Student: How does a nanobody grip a surface where greasy side chains lie among lysines and glutamates? That is the problem at this site on a molybdopterin-binding protein from Bacteroidota.
The target, possibly one domain of the protein: MNILKGNIEKLTISGSLTLIGINVNNIGMSAIVIDTPKTAPYLKTGNTITVVFKETEVIICKGNTDKISLRNKFEGVIETLESNELLSKLKIKTTVGNISSIITTNAVKQLNLEVGTEVTAMIKTNEIMISE
The starting nanobody: QVQLQESGGGLVQAGGSLRLSCAASGRGFSLMDMGWYRQAPGKERELVATIDAYGFTDYADSVRGRFTIARDNAKNTVYLQMNSLNPEDTAVYYCNANTLNSTERIMLSYWGQGTQVTVSS

Structure prediction before any mutation:
Amino acid sequence: MNILKGNIEKLTISGSLTLIGINVNNIGMSAIVIDTPKTAPYLKTGNTITVVFKETEVIICKGNTDKISLRNKFEGVIETLESNELLSKLKIKTTVGNISSIITTNAVKQLNLEVGTEVTAMIKTNEIMISE
Amino acid sequence: QVQLQESGGGLVQAGGSLRLSCAASGRGFSLMDMGWYRQAPGKERELVATIDAYGFTDYADSVRGRFTIARDNAKNTVYLQMNSLNPEDTAVYYCNANTLNSTERIMLSYWGQGTQVTVSS
């Protein structure tokens, strides 16, 4: 699991949904939860929260990301790469910290990924979990 | 519920080796991310090593090359082989398990009670 610590900067509420703007190391992240400040009191500007997401939900892109709909995009450099026959785990040094991604080893080969490759790590707002 | 029980701690001389074990009870061990943390007196608990459900490992810089984490899913057990121990490795070592409940979209975290490792000079 990826585990980052941040602070709630902004809340946008619509019905039973809240879009959370989060500050992680002075960088913005966004998450959507099916909760509101009334049903989940931790949803308060300034609160410290834990941001959690699966390595398997982190998408790796090499090159331009301007036409992809994912909102959380973090440029970085592959620091480590460990592979078995089917899966590869990448640790990416980014401005929000180290982000790990698990992709197929075939994808690593097709994208010519190696330690030192510049990539963008991406995660959908709805794949982010919040822990108080 | 998952319960974690550490064993294998003790007193060892500098340069020695020790193997810690963490036995998990309950269901879903093969789906959990496992780790070892340590806490020396007066210090915050720090990460030592992790092994994810896919078998990928990571280590704190202070232990890289000296410690090896491994898991045996058939025995519901995670191990920490500690080699080339020095007095700075003296701490209480805690087993940790993390899993996600995808339906409720929450992280569940479980901790053992800890095992003491003391490295004498």

Tutor: It has to cover nonpolar patches while accommodating the charges around them. Structures and binding changes here are computed, not measured, and reflect a model's judgment of each variant's interface. Numbering runs sequentially along each chain, with no antibody scheme. Every substitution is in the nanobody, and each mutant is compared with its parent, the best design so far.

Student: What happens with tryptophan in place of Phe56 and threonine in place of Arg105?

Tutor: A large predicted loss. In the parent, Phe56 of CDR2 rests against the target's Glu82, Ser83, Leu87, Ser88, Lys89 and Ile102. Arg105 of CDR3 lies along target Met129 and hydrogen-bonds to the backbone of Asn126 and Ile128. The mutant cannot be placed reliably, and either substitution could be responsible.

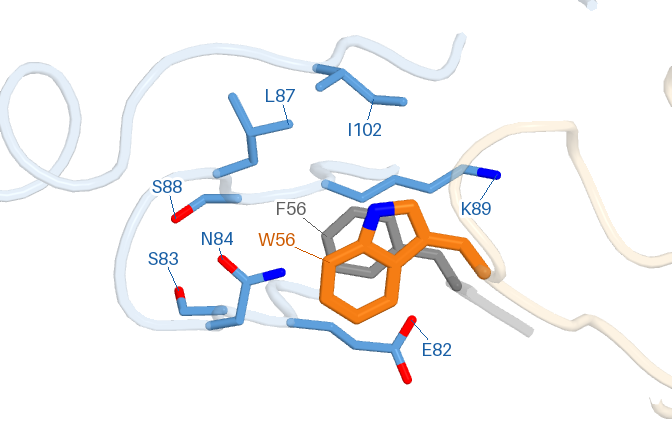
Tryptophan in place of Phe56 near target Leu87, Lys89 and Ile102, with the old side chain gray, the new one orange and target residues blue. Dashes in these pictures mark polar contacts in a single prediction; only those that persist from model to model count as bonds in the text.

Student: And isoleucine in place of both Arg105 and Met107?

Tutor: The predicted loss is again large, with no dependable binding geometry. Met107 of CDR3 normally touches the target's nonpolar Met1, Ile3 and Val52. A branched isoleucine might fit there less well, but Arg105's hydrogen bonds are removed too.

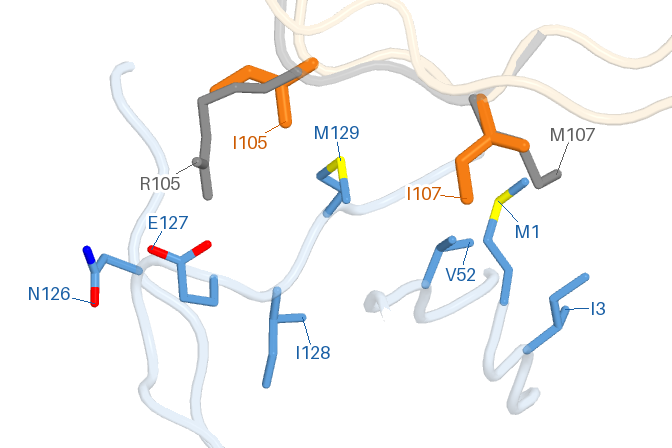
Isoleucine in place of Arg105 and Met107, overlaid on the parent's pose, near target Met1, Ile3, Ile128 and Met129.

Student: What about glutamate in place of Asp52, with isoleucine in place of Phe56?

Tutor: Predicted binding falls sharply. Asp52 of CDR2 forms a salt bridge with target Lys89 while sitting near the like-charged Glu55. A longer acid might upset that balance, and isoleucine lacks Phe56's flat ring. With the mutant's position uncertain, neither explanation can be singled out.

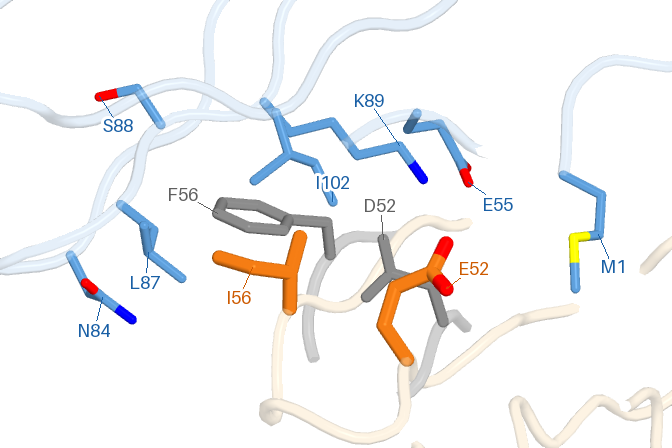
Glutamate in place of Asp52 and isoleucine in place of Phe56, near target Glu55, Leu87 and Lys89.

Student: Glutamine in place of Asp58?

Tutor: That brings a clear predicted loss. Asp58 of CDR2 makes a salt bridge with target Lys91. Glutamine is polar but neutral, so the missing charge is a likely cause, though the model settles on no arrangement for this mutant.

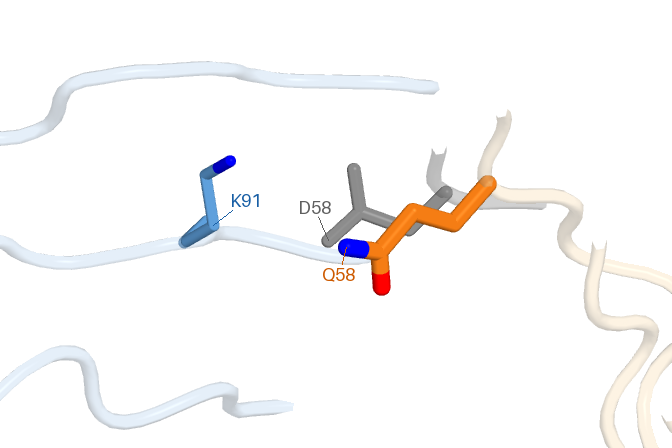
Glutamine in place of Asp58, near target Lys91.

Student: Suppose we have alanine in place of Phe56 and tyrosine in place of Asp58.

Tutor: The model predicts a large loss and cannot position the nanobody with confidence. The ring against target Leu87 and Ile102 and the charge facing Lys91 disappear together, so their shares are unknown.

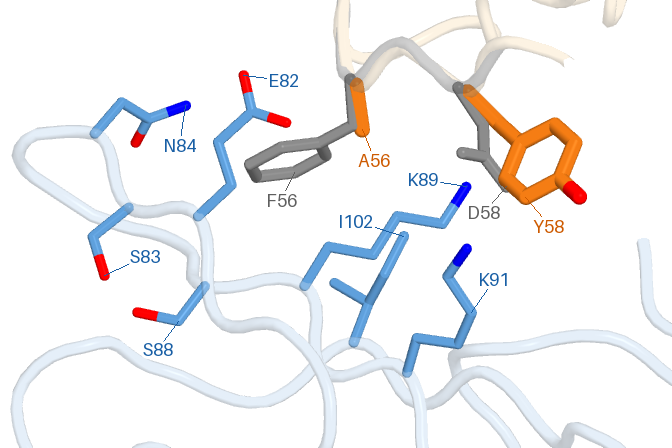
Alanine in place of Phe56 and tyrosine in place of Asp58, overlaid on the parent's pose, near target Lys89, Lys91 and Ile102.

Student: What does isoleucine in place of Arg105 do alone?

Tutor: It suffices for a large predicted loss, again without a trustworthy placement. Isoleucine is greasy enough for target Met129, but its side chain cannot donate hydrogen bonds to the target's backbone, which suggests that arginine's polar tip matters. The earlier double mutant therefore says little about Met107.

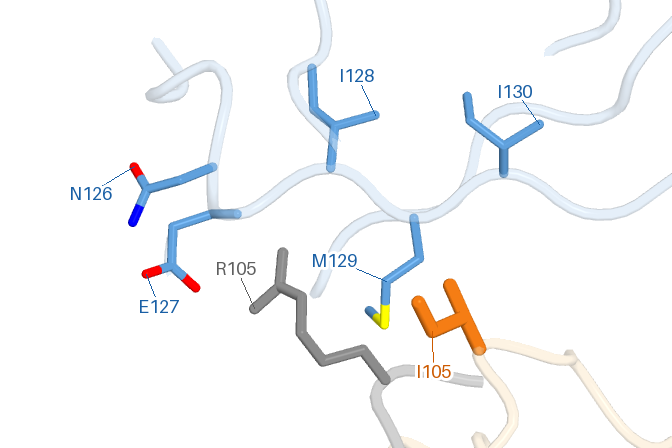
Isoleucine in place of Arg105, near target Asn126, Ile128 and Met129.

Student: And glutamate in place of Ser102?

Tutor: A clear predicted gain. This CDR3 serine has no consistent contact with the target, whereas glutamate forms a salt bridge with target Lys54. Its length and negative charge probably let it reach a partner that serine cannot. This mutant becomes the parent.

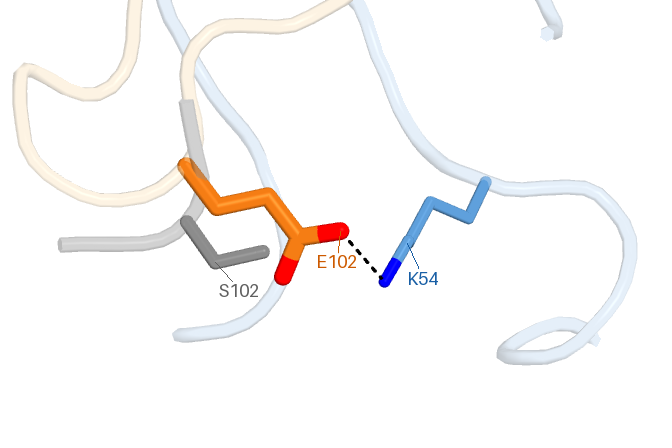
Glutamate in place of Ser102, near target Lys54.

Student: How about phenylalanine in place of Asn98, with tryptophan in place of Arg105?

Tutor: The pair gives a clear predicted loss. In this parent, Asn98 of CDR3 touches target Met1, while Arg105 meets Met129 and bonds to the backbone of Ile128. Whether either ring finds a useful contact is unknown, since the modelled complex is unreliable.

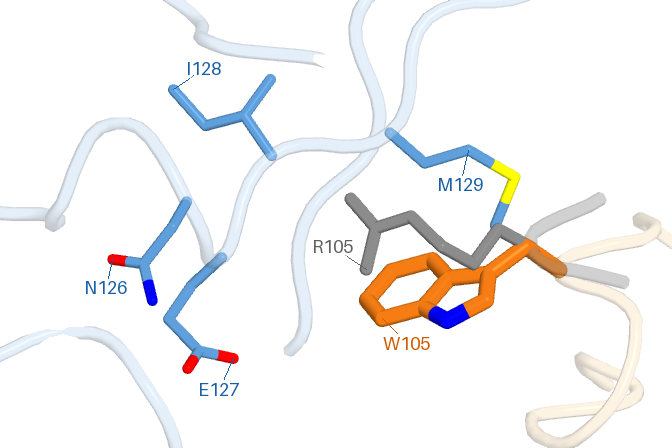
Tryptophan in place of Arg105, near target Asn126, Ile128 and Met129.

Student: Tyrosine in place of Arg105, by itself?

Tutor: Here the predicted loss is large, and no convincing arrangement emerges. Tyrosine can donate a hydrogen bond, but its rigid, neutral ring seems a poor replacement for the flexible, charged arginine reaching target Ile128.

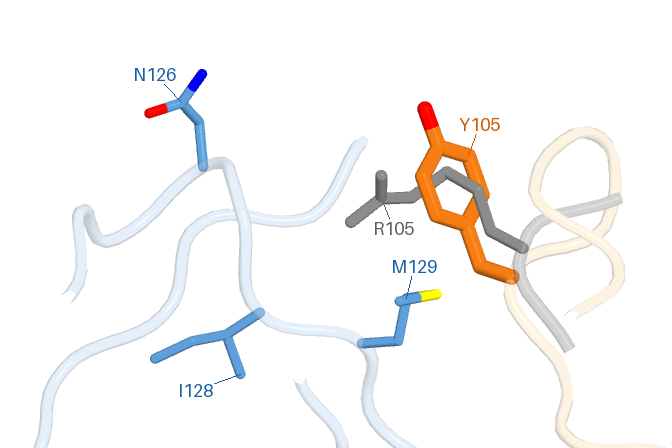
Tyrosine in place of Arg105, near target Asn126, Ile128 and Met129.

Student: What follows from aspartate in place of Phe56?

Tutor: A steep loss in predicted binding, with the nanobody's position left uncertain. This substitution isolates the position. A small acid presumably cannot cover target Leu87 and Ile102 as the ring does, and it may also be repelled by Glu82.

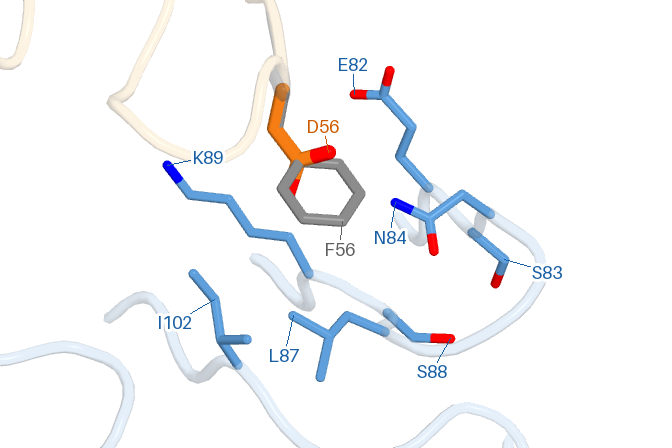
Aspartate in place of Phe56, overlaid on the parent's pose, near target Glu82, Leu87 and Ile102.

Student: Valine in place of Leu100?

Tutor: Predicted binding is essentially unchanged. Leu100 of CDR3 touches target Met1, Lys54 and Met129. The shorter valine gives up Lys54 but keeps the methionines, suggesting that its contact with the lysine is dispensable. The parent retains leucine.

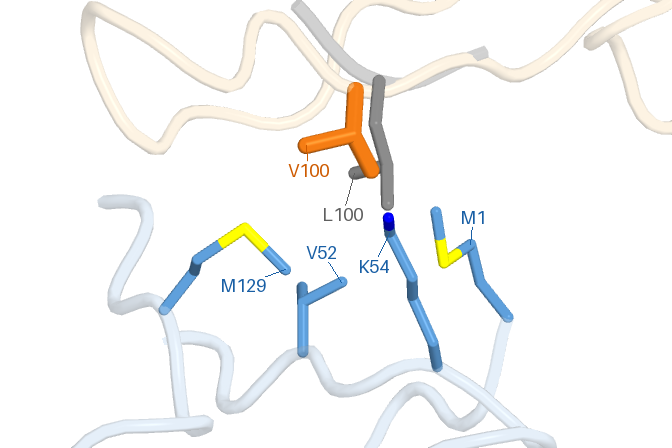
Valine in place of Leu100, near target Met1, Lys54 and Met129.

Student: And tryptophan in place of Glu102?

Tutor: The result is a clear predicted loss. Tryptophan lies against target Lys54 and Met129, but the salt bridge is gone. As with serine, the comparison suggests that pairing with the lysine's charge is what helps here.

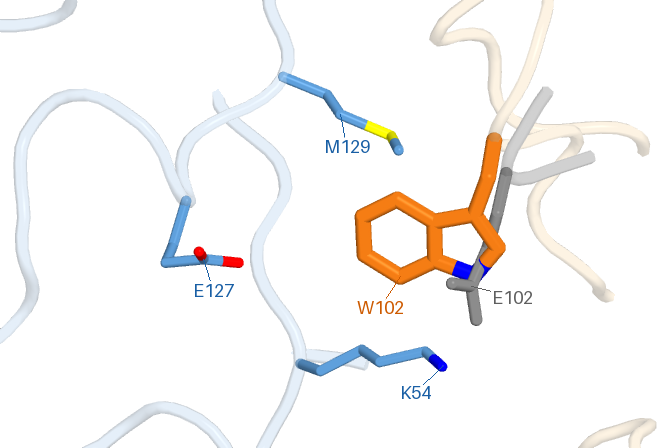
Tryptophan in place of Glu102, near target Lys54 and Met129.

Student: What about lysine in place of Asn98, with isoleucine in place of Thr99?

Tutor: Together they yield a clear predicted gain. Lys98 keeps asparagine's contact with target Met1 and also reaches Ile3, plausibly through its long hydrocarbon stem. Position 99 only grazes Met1 before and after. The new contact is suggestive, but neither substitution is isolated, and both pass into the new parent.

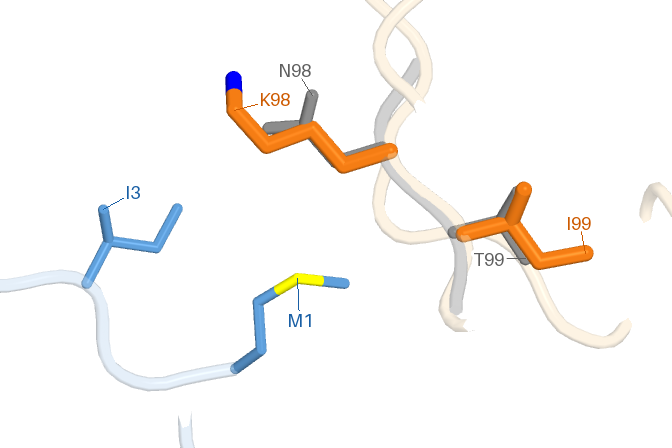
Lysine in place of Asn98 and isoleucine in place of Thr99, near target Met1 and Ile3.

Student: Asparagine in place of Asp33, with serine in place of Glu102?

Tutor: They produce a large predicted loss and a doubtful placement. Asp33 of CDR1 hydrogen-bonds to the backbone of target Met1, close to the like-charged Glu55. Asparagine could ease that repulsion but might weaken the bond. Serine also surrenders the bridge to Lys54, so Asp33's own importance stays unclear.

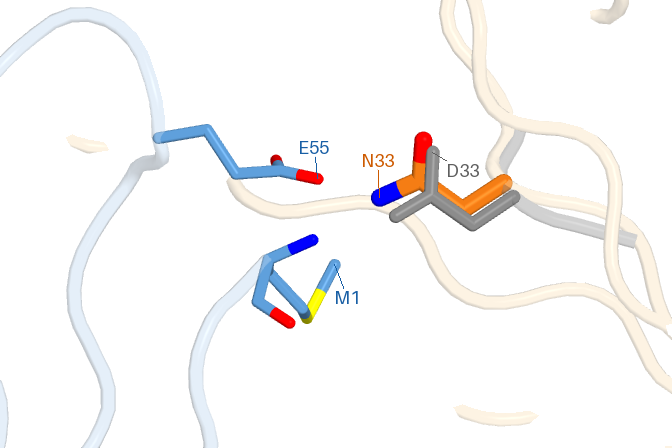
Asparagine in place of Asp33, near target Met1 and Glu55.

Student: Arginine in place of Thr57?

Tutor: No appreciable change is predicted. This CDR2 residue bonds to target Glu82 through its own backbone, which arginine does equally. No salt bridge appears, and the neighboring Phe56 loses contact with target Ser83 at no evident net cost. Threonine stays.

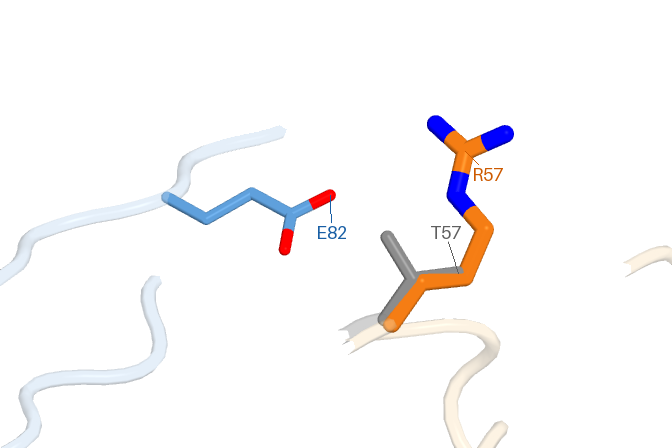
Arginine in place of Thr57, near target Glu82.

Student: And arginine in place of Lys98?

Tutor: The prediction stays about level. Both side chains are long and positive, and both touch target Met1 and Ile3, so the exact charged tip appears to matter little. The parent keeps lysine.

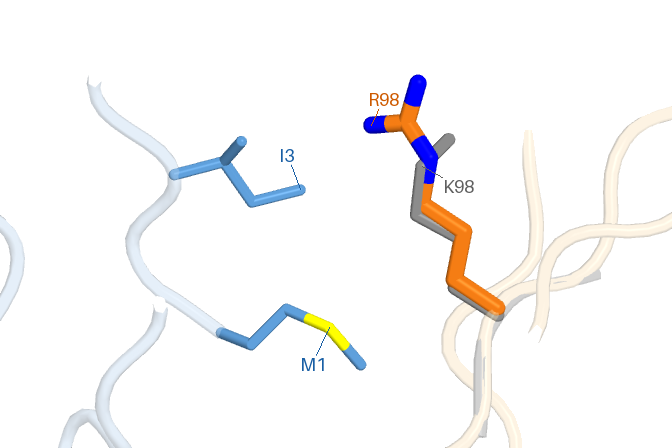
Arginine in place of Lys98, near target Met1 and Ile3.

Student: What of aspartate in place of Glu102, with glycine in place of Arg105?

Tutor: That is a large predicted loss, with no secure placement. Aspartate has less reach toward target Lys54, and glycine removes the side chain that meets Asn126, Ile128 and Met129. Given the other mutants at 105, glycine could explain it all, so aspartate cannot be judged.

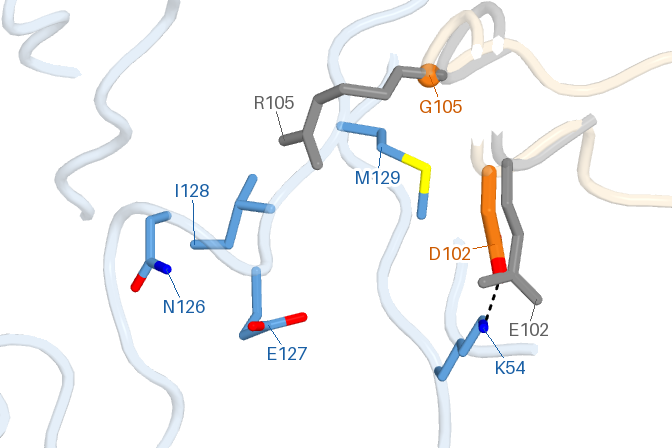
Aspartate in place of Glu102 and glycine in place of Arg105, near target Lys54, Ile128 and Met129.

Student: Arginine in place of Ile106?

Tutor: It gives a clear predicted gain and is kept. Either side chain at this CDR3 position merely brushes target Met129, so the contacts do not explain the improvement.

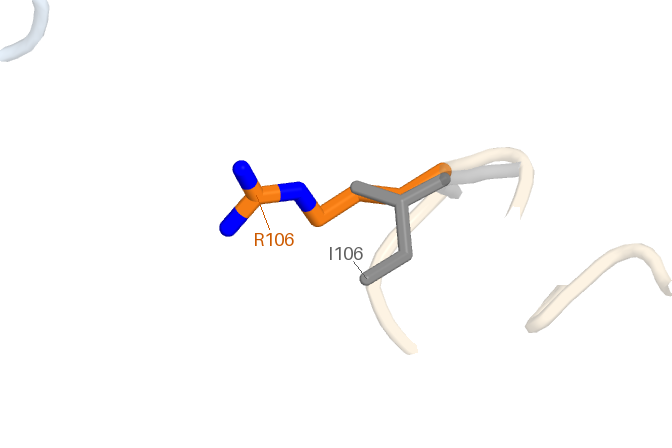
Arginine in place of Ile106, with no target residue close enough to be drawn.

Student: Which design comes out best overall?

Tutor: That last mutant, carrying Lys98, Ile99, Glu102 and Arg106, all in CDR3. Its predicted gain over the start is large, although the modelled interface is only moderately confident.
Its sequence: QVQLQESGGGLVQAGGSLRLSCAASGRGFSLMDMGWYRQAPGKERELVATIDAYGFTDYADSVRGRFTIARDNAKNTVYLQMNSLNPEDTAVYYCNAKILNETERRMLSYWGQGTQVTVSS

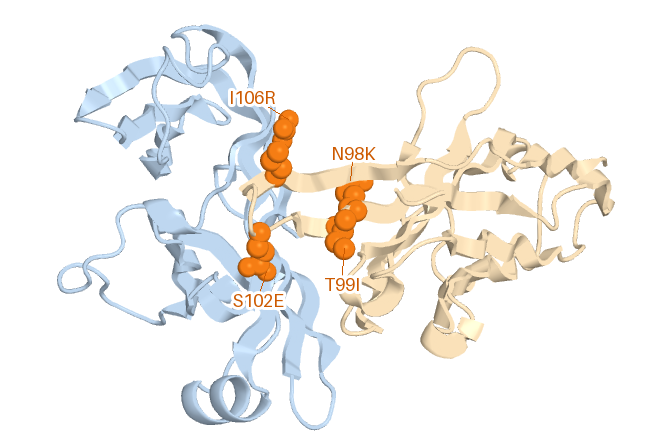
The whole final complex, with the target pale blue, the nanobody pale orange and side chains that differ from the start as orange spheres.

Student: So what does this target want from a binder?

Tutor: The predictions favor nonpolar cover with well-placed charges around it. In CDR2, that means Phe56 against target Leu87 and Ile102, which the untested Tyr54 also touches, and an acid at 58 for Lys91. Asp52 pairs with target Lys89 and CDR1's Asp33 bonds to Met1, though neither is tested alone.

In CDR3, they favor Arg105 for the target's backbone around Ile128, glutamate at 102 for Lys54, and leucine or valine at 100 against Met1 and Met129. Lysine or arginine at 98, alongside Ile99, joins Met107 over target Met1 and Ile3, and Arg106 is preferred for reasons the contacts leave open. The changes to avoid, on these predictions, are replacing Arg105, trading Phe56's ring for a small acid, and removing the negative charges that face the target's Lys54 and Lys91.